Biochemist: The target is a polymerase beta nucleotidyltransferase domain-containing protein from an unclassified Candidatus Omnitrophota bacterium.

Target sequence: MLKSAIEVKKIARKTAHFLKNNIEIERGYLFGSYAIGTPHKDSDIDLAFFSPTVNKMRLDDKITFLSKMAREVDSAVEIHLFAATCLKEARPTNFYGHIIKTGKRIV

Starting minibinder: MSEELKKLIRAIYKFFHNEDGSDDPEKMKAFLRRLEKFEKNKYVDDLKDILISILVNPSPKSMKKRRKRAKKFLTFIIEEIDE

Co-folded model of the target and the binder:
């Protein structure tokens, strides 16, 4: 279902709030069709977060946490978690580099 | 890029492109654990992100999109390795 800009902002802030219960967030971005302004009714809300502490989570805990996040925030959300070191070494050929270049800051 | 990392990336590529059972979560987790041993590589963080995005078991529609993205990125990396 197509979301308004206000709904997308609320979902993004709620996502950041839930993430901060488990990891530190250095920076967050909205990217993809909602950030570009070309969403359709089936578009994901694409969010990326850069964390200095995300690599301290065990893999299974990270997967479980991200799965729970989609259920508790909004089923259209797609969350990407990167180490904060990616912010310093971003390249045009990296997915996270593209996000940093084209996304809208939300944190 | 080390030869060990190149071998791992080729294995992940085959997992998504040419192998039955490409939806095996335990094999994807094994790839992730192997990837975690390689620090400071320009593609490792993107690969970990892609694999995790599939492992969260999204809706079937989202899963199709995420697997398509994975295949495209892996093809890109393989072409860079082979050049």
């Amino acid at each position: 279902m197509l979301k308004s800009a206000i709904e997308v902002k609320k979902i993004a802030r709620k996502t950041a709030h839930f993430l901060k219960n488990n990891i530190e967030i250095e920076r967050g971005y909205l990217f993809g069709s909602y950030a570009i302004g070309t969403p359709h009714k089936d578009s994901d809300i694409d969010l990326a977060f850069f964390s200095p502490t995300v690599n301290k989570m065990r893999l299974d805990d990270k997967i479980t946490f991200l799965s729970k996040m989609a259920r508790e925030v909004d089923s259209a959300v797609e969350i990407h978690l990167f180490a904060a070191t990616c912010l310093k070494e971003a390249r045009p050929t990296n997915f996270y580099g593209h996000i940093i270049k084209t996304g809208k800051r939300i944190v | 890029m080390s030869e060990e990392l190149k071998k791992l990336i080729r294995a992940i590529y085959k997992f998504f492109h040419n192998e039955d059972g490409s939806d095996d979560p335990e094999k994807m987790k094994a790839f992730l654990r192997r990837l975690e041993k390689f620090e400071k590589n320009k593609y490792v963080d993107d690969l970990k992100d892609i694999l995790i995005s599939i492992l969260v078991n999204p809706s079937p529609k989202s899963m199709k999109k995420r697997r398509k993205r994975a295949k495209k990125f892996l093809t890109f990396i393989i072409e860079e390795i082979d050049e």

Structural biologist: Every structure and outcome here is computed, and none is measured.

Biochemist: Might the F31Y/D45E/K61R candidate be expected to bind more poorly than the starting binder?

Structural biologist: No, it should bind better, and becomes the best design so far. Binder position 31 makes no steady target contact either way, and E45, in helix 3, rests on target C86 as D45 did. Loop residue R61 loses the lysine's salt bridge to target D42. The benefit may come indirectly, as binder E36, D49 and I52 gain packing on target L59, F95 and K62, respectively. No single mutation can take the credit.

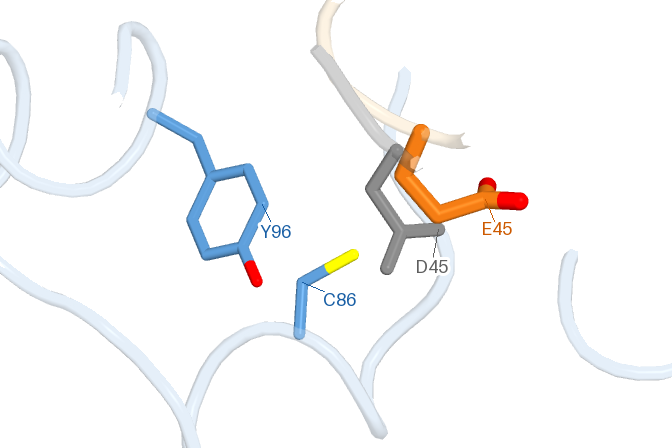
Binder D45E beside target C86 and Y96, with the old side chain gray, the new one orange and target residues blue. Each close-up shows one of several predicted models, with close polar atoms joined by dashes; only those that persist from model to model count as bonds in the text.

Biochemist: With R33K/E45K/K65W added, would the modelled binder hold on more firmly?

Structural biologist: No, far less firmly, so we drop them. Binder K33 keeps the salt bridge to target D60, and K45 trades target C86 for E89 and Y96. The likeliest problem is in helix 4, where K65 paired with target D44, D46 and E78. Uncharged tryptophan cannot replace those bridges and only grazes target H40.

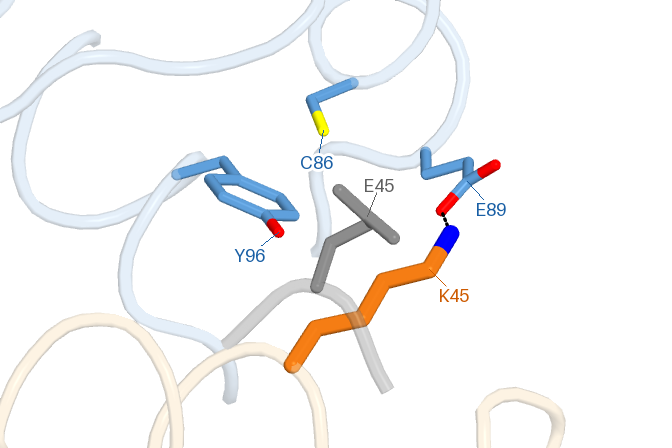
Binder E45K with target C86, E89 and Y96.

Biochemist: Suppose we swap in K42E/S53Q/V56L. Is that a predicted upgrade?

Structural biologist: No, a large downgrade, although the new helix 3 contacts look attractive. Binder E42 forms a salt bridge with target R91, Q53 hydrogen-bonds to the target's I79 backbone, and L56 adds target S67 to its L66 contact. However, binder D46 loses its hydrogen bond to target N94, and binder R66 its bridge to target D44. New contacts can come at the expense of existing ones.

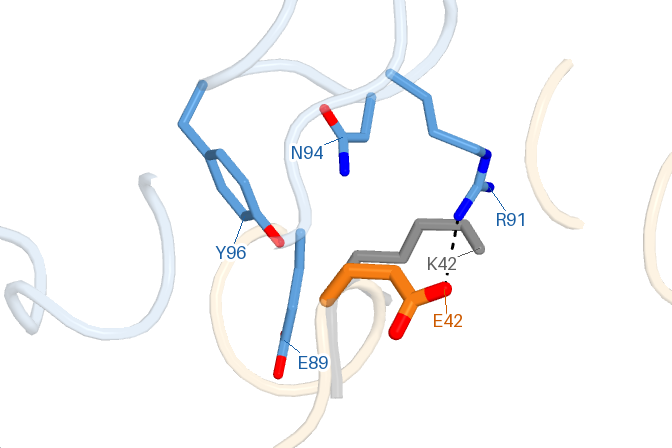
Binder K42E with target E89, R91, N94 and Y96.

Biochemist: How does binder D46E fare in the predictions against the best design so far?

Structural biologist: Better, and we carry it forward. The aspartate in helix 3 hydrogen-bonded to target N94 and the backbone of F95 and Y96. Glutamate gives up the backbone bonds, keeps N94 and gains a salt bridge to target R91, plausibly because it is one methylene longer. Binder D49 also switches its hydrogen bond from target H80 to Y96, while binder S53 takes over H80.

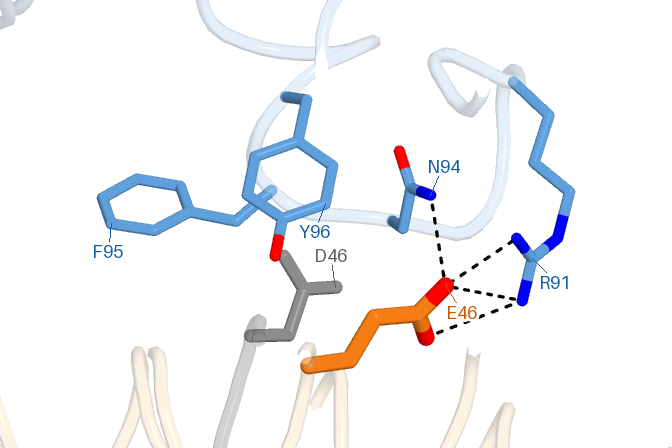
Binder D46E with target R91, N94, F95 and Y96.

Biochemist: Might K42E/K65R/R69K be expected to weaken binding?

Structural biologist: Yes, much poorer binding is expected. Binder E42 packs on target N94, where the lysine sat near R91. In helix 4, R65 keeps only the target D44 bridge, and K69 loses the arginine's contacts with target E78 and F95. The binder shifts, and its E46 lets go of target R91 and N94. Lysine and arginine share a charge but differ in reach and hydrogen bonding, which may contribute.

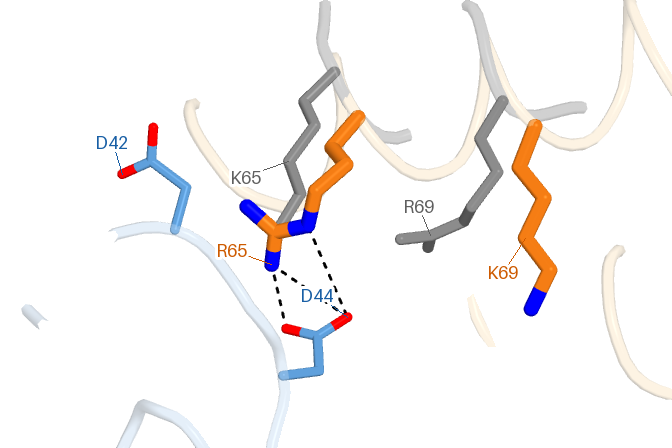
Binder K65R/R69K near target D42 and D44, with the old binder laid onto the new pose.

Biochemist: Would L55F/R66I/E80L give a firmer predicted hold?

Structural biologist: No, a far looser one. Binder F55 packs on target I63, which leucine only brushed, but helix 4 loses charged anchors. Binder I66 still touches target E78 without the arginine's bridges to D44 and E78, and L80 loses the glutamate's bonds to target R91 and T93. Extra hydrophobic contact apparently cannot compensate.

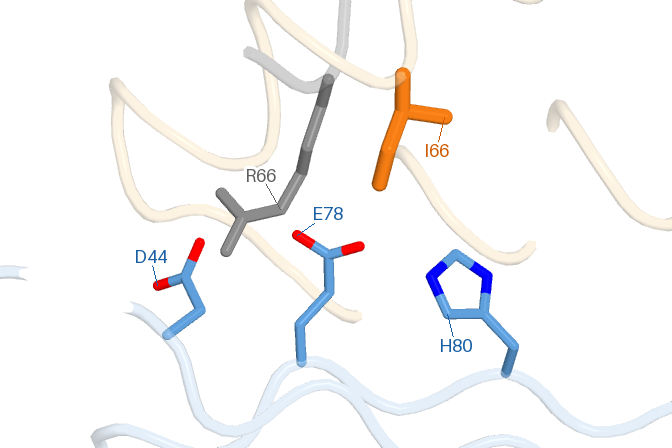
Binder R66I with target D44, E78 and H80.

Biochemist: Suppose we try F76M. Is that an upgrade in the model?

Structural biologist: No, a large downgrade. The binder's F76, in helix 4, packed on target T93, whereas methionine finds no steady contact. The pose moves, and binder E46 loses its bonds to target R91 and N94. A rigid ring may brace this edge better than a flexible chain.

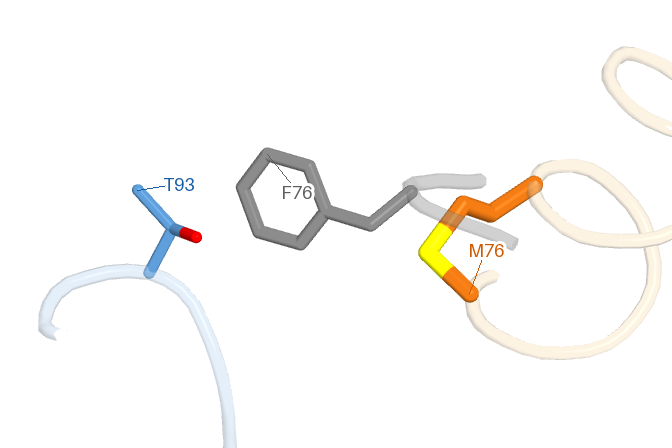
Binder F76M beside target T93.

Biochemist: And how does F76Y compare in predicted binding?

Structural biologist: It fares far worse than the best design so far. Tyrosine also loses target T93, and the same binder E46 bonds break. A ring alone is therefore insufficient. Phenylalanine's particular shape and nonpolar tip seem to matter.

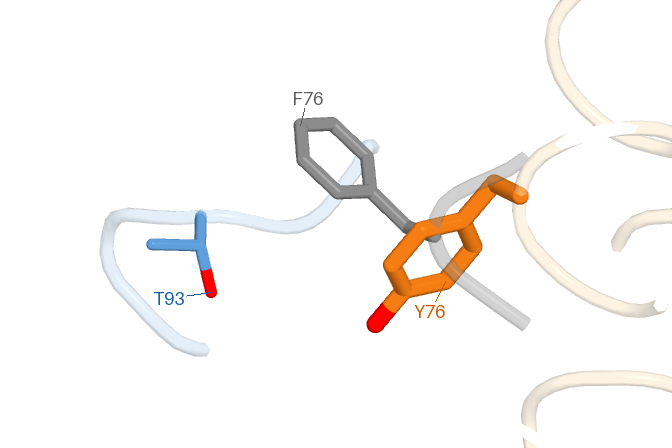
Binder F76Y beside target T93.

Biochemist: Might L55N be expected to bind more poorly?

Structural biologist: Yes, poorer binding is expected. Both side chains at this helix 3 position only skim target I63 and S67, so direct contacts don't explain it. Elsewhere, binder S53 loses its hydrogen bond to target H80, and binder N57 and R61 lose packing on target I79 and D42.

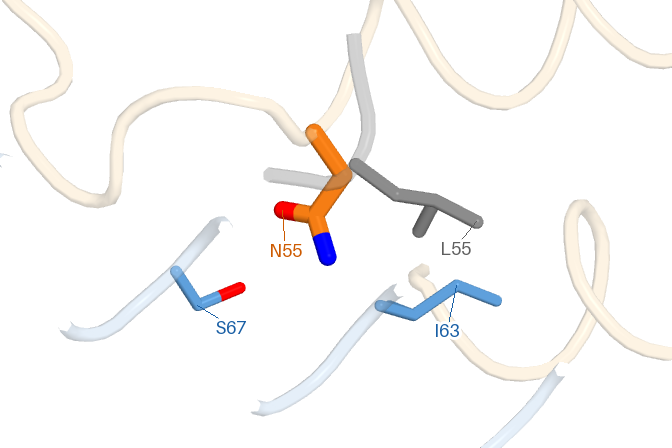
Binder L55N near target I63 and S67.

Biochemist: With S53G, would the computed grip be firmer?

Structural biologist: No, much less firm. The binder's serine hydrogen-bonded to H80 on a target strand, while glycine merely grazes target E78. The binder repositions, losing the bridge from its E46 to target R91. Glycine removes the hydroxyl and tends to destabilize helices, and either could be responsible.

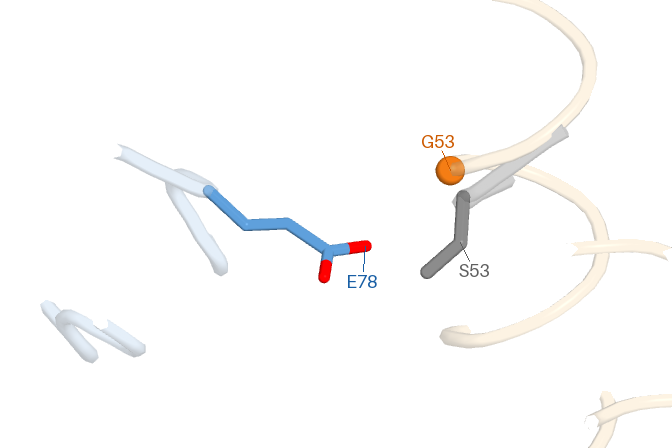
Binder S53G near target E78, with the old binder laid onto the new pose.

Biochemist: Suppose V56K goes in. Would predicted binding improve?

Structural biologist: No, it is a large downgrade. Binder V56 sat against I63 and L66 on a target helix. Lysine keeps L66 and hydrogen-bonds to the target's I79 backbone, but loses I63, and the pose changes. This hydrophobic patch probably suits a compact nonpolar residue better than a long charged one.

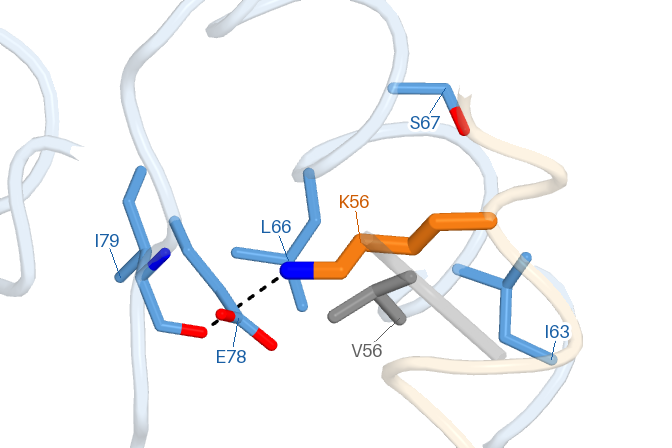
Binder V56K with target I63, L66, S67, E78 and I79.

Biochemist: How does K42E/R69K/F73Y fare in the model?

Structural biologist: Far worse. Binder F73, in helix 4, lay against target T93, N94, F95 and H98, but tyrosine holds none of them steadily. Binder K69 again loses target E78 and F95, and E42 hardly reaches the target's R91 loop. With the whole binder displaced, blame cannot be divided among the mutations.

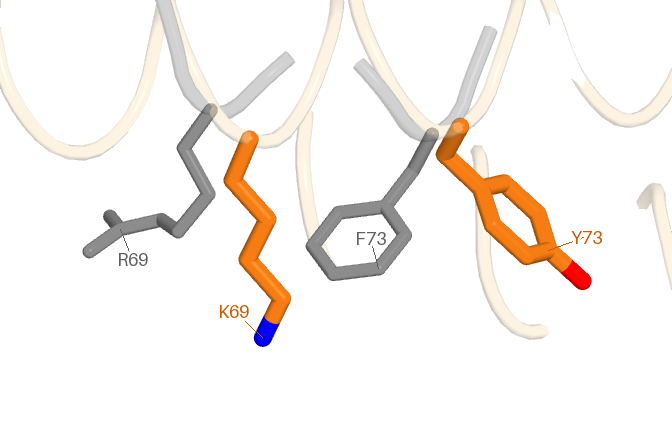
Binder F73Y/R69K, with the old binder laid onto the new pose and no target residue close enough to draw.

Biochemist: Might E46L be expected to bind less well?

Structural biologist: Yes, much less well. The binder's leucine packs on target F95 and Y96, but cannot make glutamate's salt bridge to R91 or hydrogen bond to N94. Binder D49 also returns from target Y96 to H80. Despite the aromatic neighbors, this site seems to favor a carboxylate, ideally the longer one.

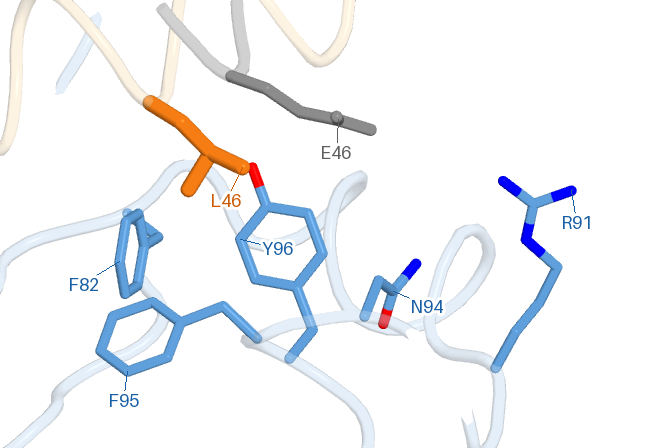
Binder E46L with target F82, R91, N94, F95 and Y96.

Biochemist: With K42E alone, would the modelled binder hold more firmly?

Structural biologist: No, far less firmly. Binder K42 sits near the like-charged target R91, so reversal looks sensible on paper. Yet E42 packs on target N94, the pose shifts, and binder E46 loses R91 and N94. Perhaps the added negative charge disturbs the neighboring glutamate. This mutation could by itself account for both combinations with R69K, though that doesn't clear the other mutations.

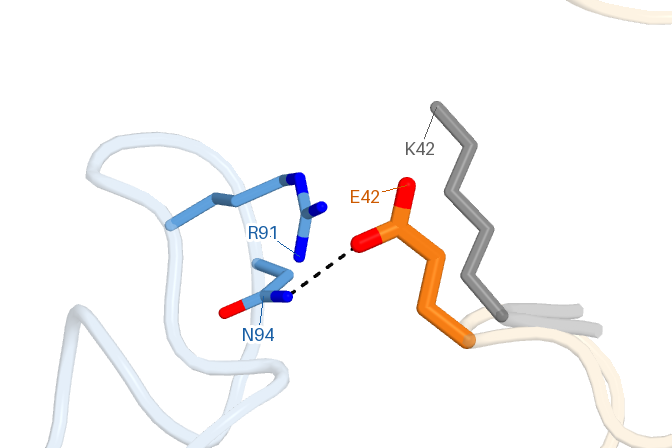
Binder K42E with target R91 and N94, with the old binder laid onto the new pose.

Biochemist: Suppose we introduce K65F. Is that a computed upgrade?

Structural biologist: No, a large downgrade. Like tryptophan, phenylalanine only brushes target H40 and forfeits the bridges to target D44, D46 and E78. Binder R69 picks up target D46, apparently without making up the loss. The acidic cluster seems to need a positive partner here, and arginine earlier reached only part of it.

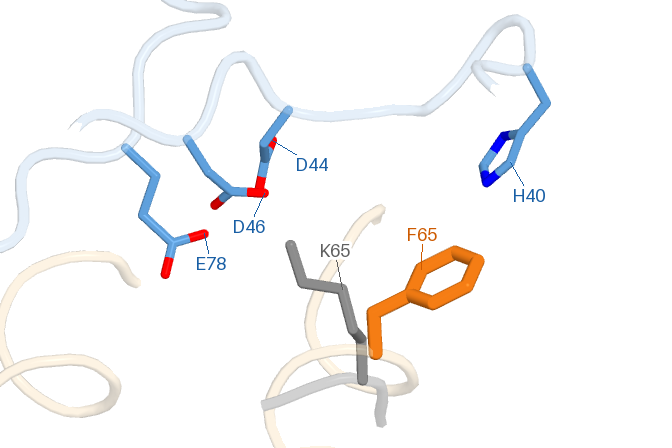
Binder K65F with target H40, D44, D46 and E78.

Biochemist: How does I52L compare with the best design so far in predicted binding?

Structural biologist: It fares far worse. The binder's isoleucine, in helix 3, packed on target L59 and K62, while leucine meets L66 in a shifted pose. Binder E36 loses target L59, and binder E46 loses target R91 and N94. The two side chains are isomers, so branching probably matters.

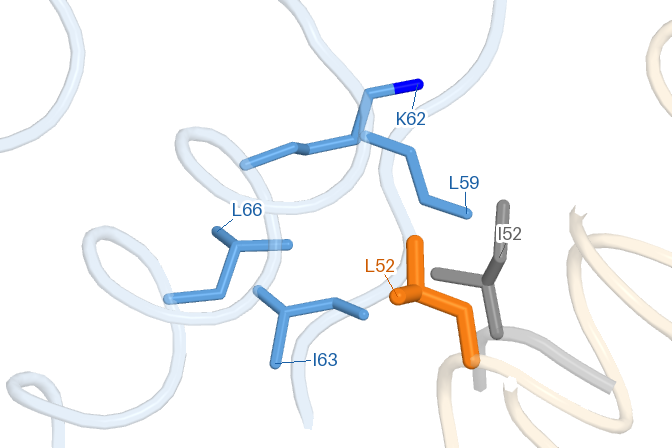
Binder I52L with target L59, K62, I63 and L66.

Biochemist: Which design comes out best overall?

Structural biologist: The one carrying F31Y/D45E/D46E/K61R. It is predicted to bind far better than the starting binder, with a confidently modelled interface.

Final sequence: MSEELKKLIRAIYKFFHNEDGSDDPEKMKAYLRRLEKFEKNKYVEELKDILISILVNPSPRSMKKRRKRAKKFLTFIIEEIDE

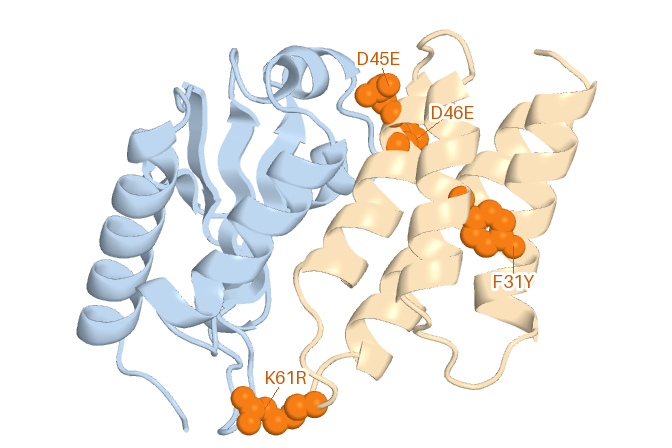
The final complex, with the target pale blue, the binder pale orange and side chains that differ from the start as orange spheres.

Biochemist: What does this target want from a binder?

Structural biologist: The predictions favor glutamate at binder position 46, reaching target R91 and N94, with binder D49 bonding to target Y96 and a small hydroxyl at 53 for target H80. They favor beta-branched hydrophobics, binder I52 and V56, against the target helix bearing L59, I63 and L66. On helix 4, binder K65, R66 and R69 supply positive charge for the target's D44, D46 and E78 cluster, while binder F73, F76 and E80 hold the region around target T93. Support for R66, R69, F73 and E80 is less direct, since they changed only in combinations.

The predictions argue against glutamate at binder position 42, aromatics at 65, leucine at 46, glycine at 53, asparagine at 55 and lysine at 56. Even mild-looking swaps at 52 and 76 are disfavored, so judge each mutation by what it does to the whole interface.